Scientist: The target is a putative ring-cleaving dioxygenase, possibly a single domain of it: MGKVLVPHFGVHLSAPEFAALKQRLNDQNISYVDEPYIRFKGSDFEQETFFIADPAGNILEIKTMKHPEKLFD

The starting nanobody, numbered sequentially along its chain, is: DVQLVESGGGLVQPGGSLRLSCAASGRISSKSTYGWFRQAPGKAREFVVAIYSDGSTDDAVSLEGRFTISRDNAKNTVYLQINSLRPEDTAVYYCASTESPYPYPPEQLRNADYWGQGTLVTVSS

Predicted complex (target, then binder):
Amino acid sequence: MGKVLVPHFGVHLSAPEFAALKQRLNDQNISYVDEPYIRFKGSDFEQETFFIADPAGNILEIKTMKHPEKLFD
Amino acid sequence: DVQLVESGGGLVQPGGSLRLSCAASGRISSKSTYGWFRQAPGKAREFVVAIYSDGSTDDAVSLEGRFTISRDNAKNTVYLQINSLRPEDTAVYYCASTESPYPYPPEQLRNADYWGQGTLVTVSS
């Protein structure tokens, strides 16, 4: 269903791109599906993540990794 | 089954600090994930922080790092340190746990297997 059970697309952005997107969403009053949170804080996989819906209703996971070199282990 | 009992809530002044405890008992797994949620009057229950068995955490960004979770596996107890308290932090704080050894997104922890009764934190003006 429309939970983790439903597929979603993940997009990794650089830290500056991630911050810029957050600012654009906030400036345009676009609501998050899930508001930003830090995941795996204190590990090599620490990241900030939020979820939004595109105009067609697809759920997108937007994330930025503190240590991006860990994306392709 | 697992029982969770929160304690440490109370009345605090703005800018103050408070430490909540969540004592776990029963069939406890060392690989369980624990989290804290809170519910202010008239609002939906919201995610605060979670801690995984490896000690890493998930933290709500909107809380600006004022909430720190820790665990003491020897005592089967999870703690929530709340600093720089503000009136909007007034809520019932709930401890939750799941037996999954793998990290879950914070929204899935809101459907955790076990919940405590909650402890009230009131921040006065």

Colleague: All structures and binding outcomes here are predictions from a modeled interface, not measurements.

Scientist: The first candidate is Tyr52Glu/Ser56Gly in the binder's CDR2. Both original residues rest against the target's Phe40, and Tyr52 hydrogen-bonds to its Arg39. What happens?

Colleague: The predicted effect is negative, and the model finds no reliable pose. Less cover for Phe40 may be the cause, though neither replacement can be blamed separately.

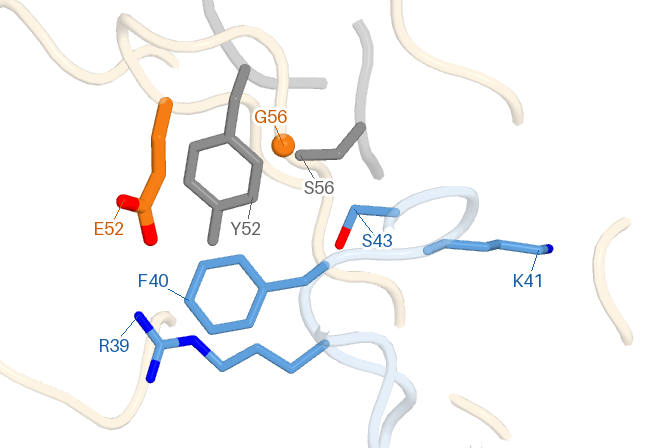
Tyr52Glu/Ser56Gly near the target's Arg39 and Phe40, with old side chains gray, new ones orange and target residues blue. In every panel, a dashed line is a polar contact in that particular model; the text follows the consensus of the predictions, so the two can differ.

Scientist: What about Asp59Met? This CDR2 aspartate pairs its backbone with the target's Ile38 and forms a salt bridge with Lys41.

Colleague: Predicted binding is about the same. The backbone pairing survives, and the binder's Glu64 takes over the bridge to Lys41, which may offset the lost charge.

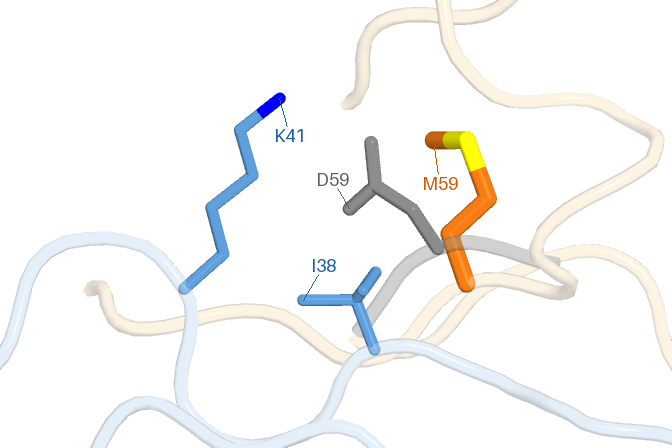
Asp59Met beside the target's Ile38 and Lys41.

Scientist: Next door is Asp58Ile. The aspartate lies against the target's Arg39, forms a salt bridge with it and hydrogen-bonds to the Phe40 backbone.

Colleague: That candidate is less likely to bind, by the model, and its placement is uncertain. Isoleucine can make neither polar interaction, which probably explains it.

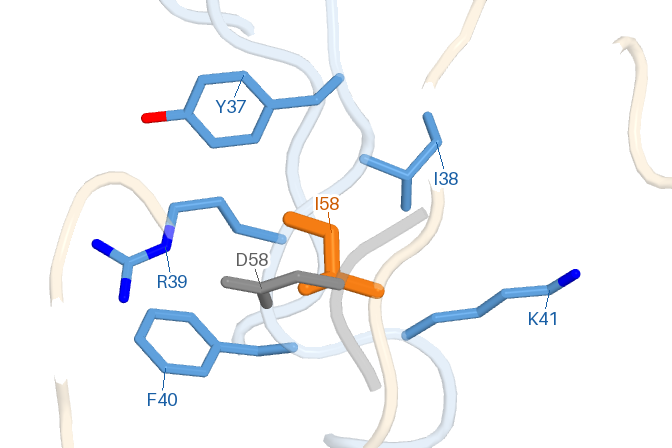
Asp58Ile laid onto the earlier design's pose, near the target's Arg39 and Phe40.

Scientist: And Asp59Ile, replacing the aspartate that meets the target's Ile38 and Lys41?

Colleague: The predicted effect is positive, so this becomes the incumbent. Isoleucine keeps the backbone pairing and adds side-chain contact with Ile38, plausibly because a branched hydrophobe fits well along a strand. The binder's Glu64 again bridges to Lys41, and its Tyr104 gains a hydrogen bond to the target's Glu61.

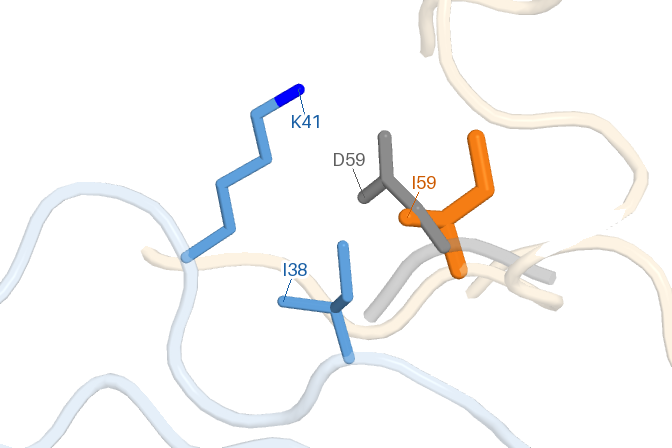
Asp59Ile with the target's Ile38 and Lys41.

Scientist: In CDR3, the backbone of Pro103 hydrogen-bonds to the target's Arg39. How does Pro103Glu fare?

Colleague: Essentially level with the incumbent in the model, so it isn't kept. The backbone bond persists, but glutamate adds no salt bridge, and the binder's Tyr104 loses contact with the target's Arg39 and Glu61.

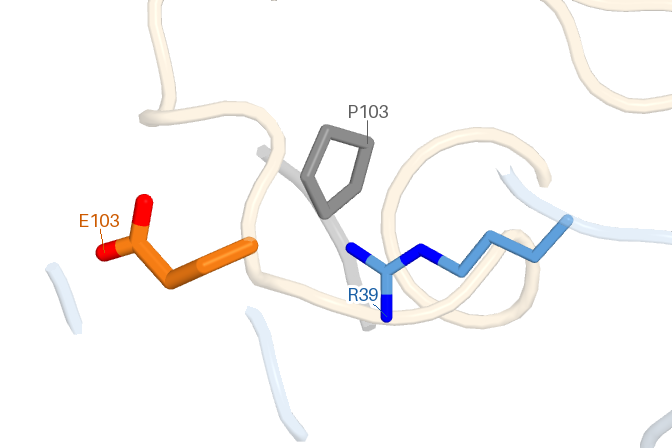
Pro103Glu near the target's Arg39, with the old binder laid onto the new pose.

Scientist: What of Ile59Phe, where the isoleucine pairs with and leans on the target's Ile38?

Colleague: By the model, it is less likely to bind. No dependable pose emerges, but I suspect a rigid ring is too bulky where methionine and isoleucine fit.

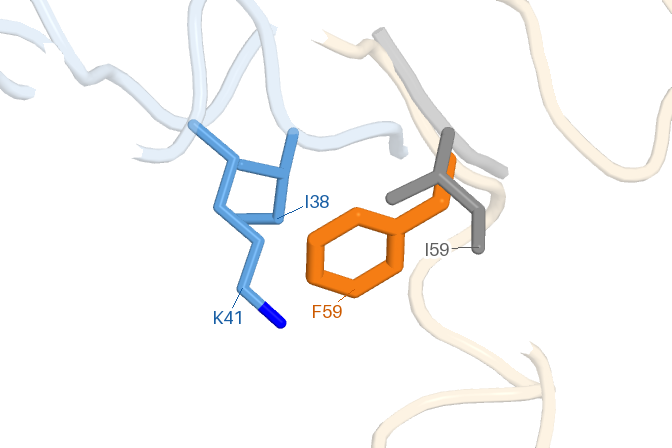
Ile59Phe beside the target's Ile38 and Lys41.

Scientist: Take Tyr52Lys, changing the tyrosine that touches the target's Phe40 and hydrogen-bonds to Arg39.

Colleague: The predicted effect is negative, with the complex poorly defined. Lysine presumably gives up the aromatic contact while bringing positive charge near Arg39.

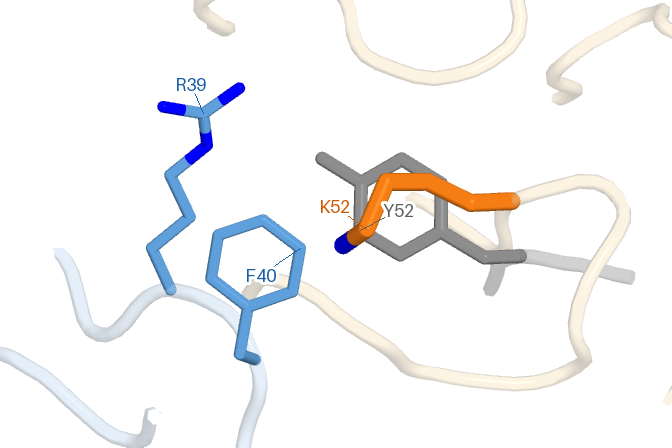
Tyr52Lys near the target's Arg39 and Phe40.

Scientist: How about Pro103Glu/Pro106Trp in CDR3? Pro103 has its backbone bond to the target's Arg39, and Pro106 sits against Tyr37.

Colleague: The prediction hardly moves, and the incumbent stays. The backbone bond holds, and tryptophan touches both Tyr37 and Asp34. The binder's Tyr102 and Pro105 pick up Arg39, while Tyr104 trades the target's Arg39 and Glu61 for His8. The gains and losses may cancel.

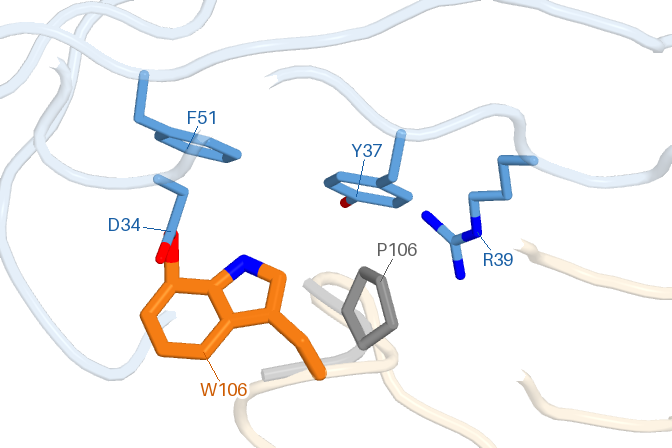
Pro106Trp among the target's Asp34, Tyr37, Arg39 and Phe51.

Scientist: Consider Ile59Tyr/Pro105Ala. Ile59 lies along the target's Ile38, and Pro105, in CDR3, contacts Phe51.

Colleague: This pair is less likely to bind, by the model, which cannot place it with confidence. Another ring at position 59 fits the crowding idea, but trimming Pro105 could also contribute.

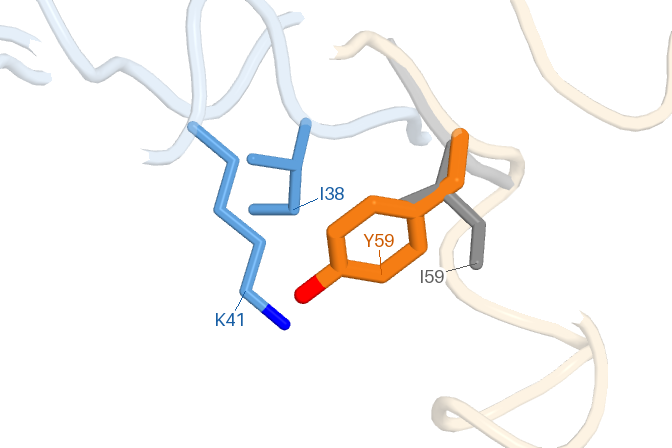
Ile59Tyr with the target's Ile38 and Lys41.

Scientist: And Pro103Asn, at the proline whose backbone bonds to the target's Arg39?

Colleague: The predicted effect is neutral, so it isn't adopted. Asparagine keeps that bond, as glutamate does, suggesting that the main chain matters more here than the side chain.

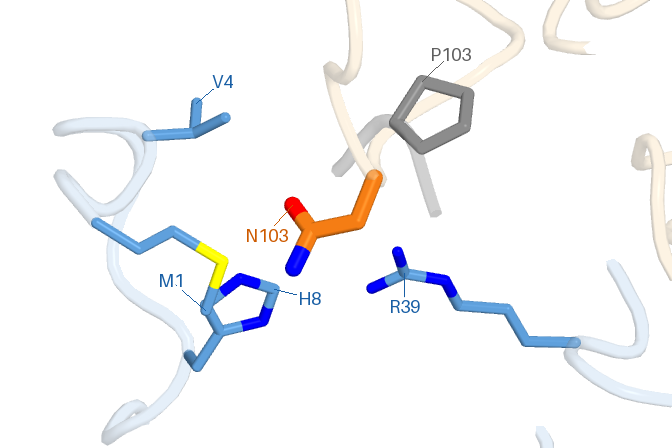
Pro103Asn near the target's Met1, Val4, His8 and Arg39.

Scientist: Thr57, in CDR2, makes backbone hydrogen bonds with the target's Phe40 and Lys41. What does Thr57Tyr do?

Colleague: The model rates it more likely to bind, and it joins Asp59Ile in the incumbent. The backbone bonds remain and the ring settles against Lys41, probably covering the lysine's hydrocarbon stretch. The binder's Pro105 also gains contact with the target's Tyr37.

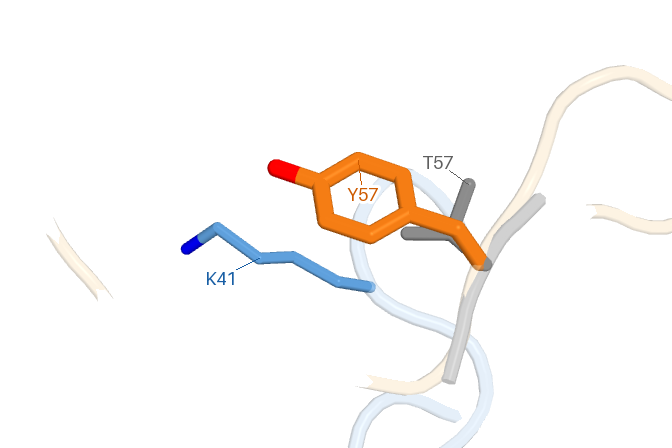
Thr57Tyr beside the target's Lys41.

Scientist: Now Tyr52Trp/Tyr104Pro. Tyr52 meets the target's Arg39 and Phe40, while Tyr104, in CDR3, touches Arg39, Phe51 and Glu61.

Colleague: Here the predicted effect is negative. Tryptophan contacts Arg39 and Phe40 without the hydrogen bond, and proline only grazes Arg39. The binder's Val61, Pro105 and Pro106 also lose contacts. Removing Tyr104's broad surface is a plausible cause, but the tryptophan may share the blame.

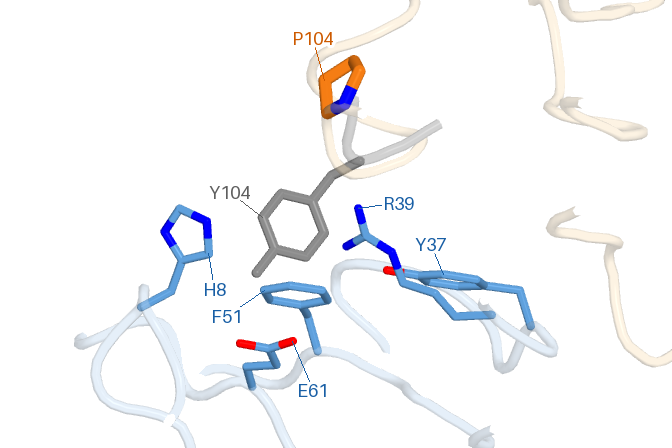
Tyr104Pro near the target's Arg39, Phe51 and Glu61.

Scientist: What about Tyr52Phe, which keeps the ring next to the target's Phe40 but removes the hydroxyl near Arg39?

Colleague: It is about as likely to bind, by the model, and the incumbent stands. Phe40 stays covered, and the hydrogen bond goes, though the binder's Tyr102 backbone gains one to Arg39. The ring seems to matter more than the hydroxyl.

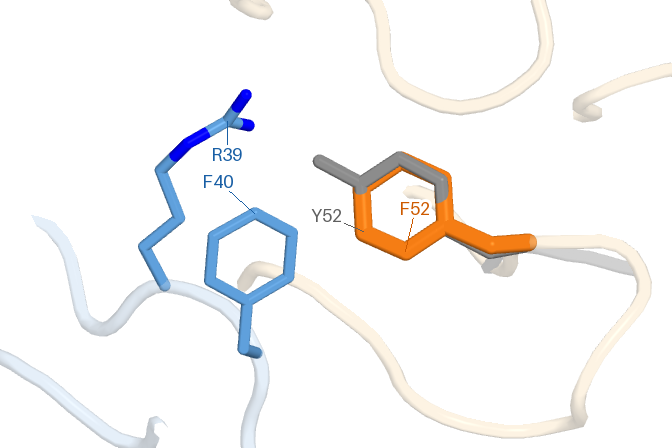
Tyr52Phe with the target's Arg39 and Phe40.

Scientist: And Asp58Lys, at the aspartate that bridges to the target's Arg39 and bonds to the Phe40 backbone?

Colleague: The predicted effect is strongly negative, with no trustworthy pose. Beyond losing the carboxylate, as isoleucine does, lysine probably repels Arg39.

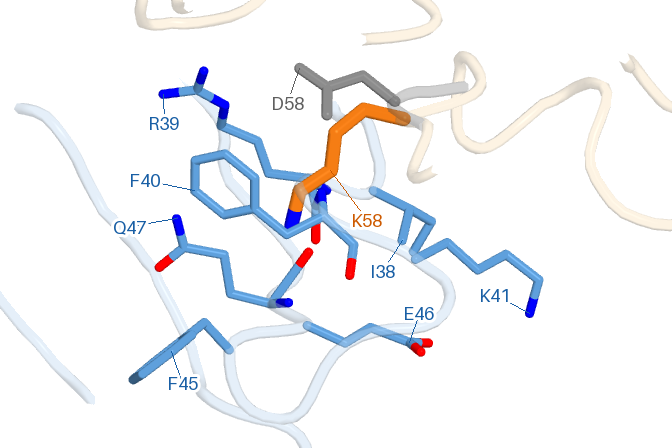
Asp58Lys laid onto the earlier design's pose, near the target's Arg39, Phe40 and Lys41.

Scientist: Tyr102, in CDR3, rests on the target's Phe40. How does Tyr102Gln compare?

Colleague: There is little predicted difference, so it isn't carried forward. Glutamine just brushes the target's Leu5, and the binder's Pro105 leaves Tyr37. The contacts don't explain why these losses cost so little.

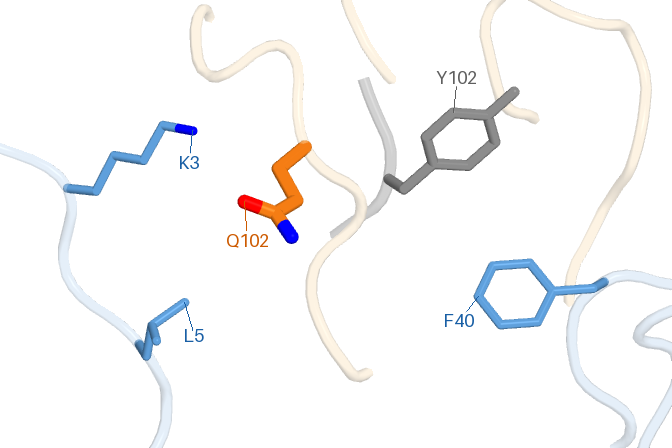
Tyr102Gln near the target's Lys3, Leu5 and Phe40.

Scientist: What about Glu107Phe/Asn111Arg in CDR3? Glu107 touches the target's Val4 and sits near the like-charged Asp34, while Asn111 makes no lasting contact.

Colleague: This candidate is far more likely to bind, by the model, and becomes the incumbent. Phenylalanine nestles among the target's Val6, Val33, Asp34, Phe51 and Ile59, and its backbone hydrogen-bonds to Asp34. Arg111 has no stable partner either. The gain comes despite the binder's Tyr52 losing its hydrogen bond to Arg39 and Asp58 its salt bridge. Filling a hydrophobic patch while relieving repulsion is the likely reason, although neither replacement is tested alone.

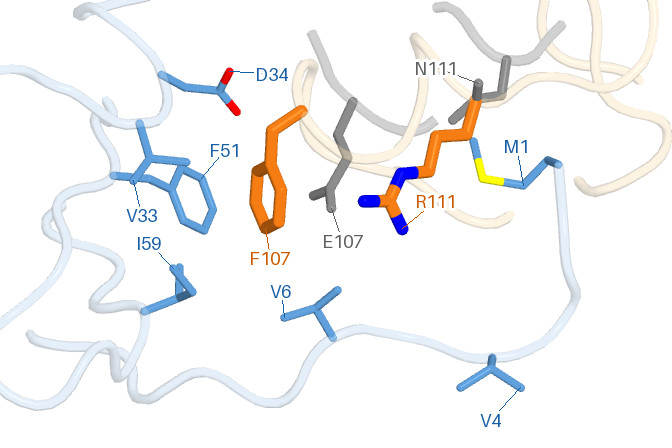
Glu107Phe/Asn111Arg with the target's Val6, Val33, Asp34, Phe51 and Ile59.

Scientist: Which design comes out best overall?

Colleague: The one carrying Thr57Tyr/Asp59Ile/Glu107Phe/Asn111Arg, predicted to be far more likely to bind than the start, with a confidently modeled interface: DVQLVESGGGLVQPGGSLRLSCAASGRISSKSTYGWFRQAPGKAREFVVAIYSDGSYDIAVSLEGRFTISRDNAKNTVYLQINSLRPEDTAVYYCASTESPYPYPPFQLRRADYWGQGTLVTVSS

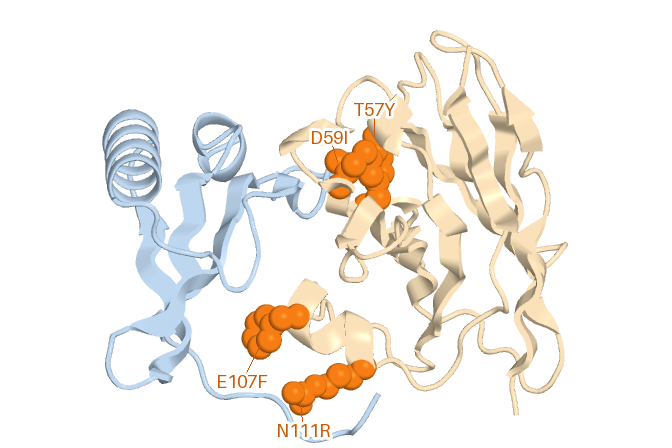
The final complex, with the target pale blue, the binder pale orange and side chains that differ from the start as orange spheres.

Scientist: So what does this target want from a binder?

Colleague: The predictions favor backbone pairing of binder positions 57, 59 and 61 with the target's stretch from Pro36 to Lys41, reinforced by well-fitted side chains. That means tyrosine at 57 against Lys41, isoleucine at 59 against Ile38, and tyrosine or phenylalanine at 52 against Phe40. They favor keeping aspartate at 58, which bonds to the Phe40 backbone even when its salt bridge is gone.

In CDR3, they favor phenylalanine at 107 in the hydrophobic patch around the target's Phe51, seen only alongside Arg111, while positions 102 and 103 tolerate the polar residues tried. They disfavor lysine at 52 or 58, isoleucine at 58 and aromatic bulk at 59. Less certainly, they argue against glutamate at 52 and proline at 104.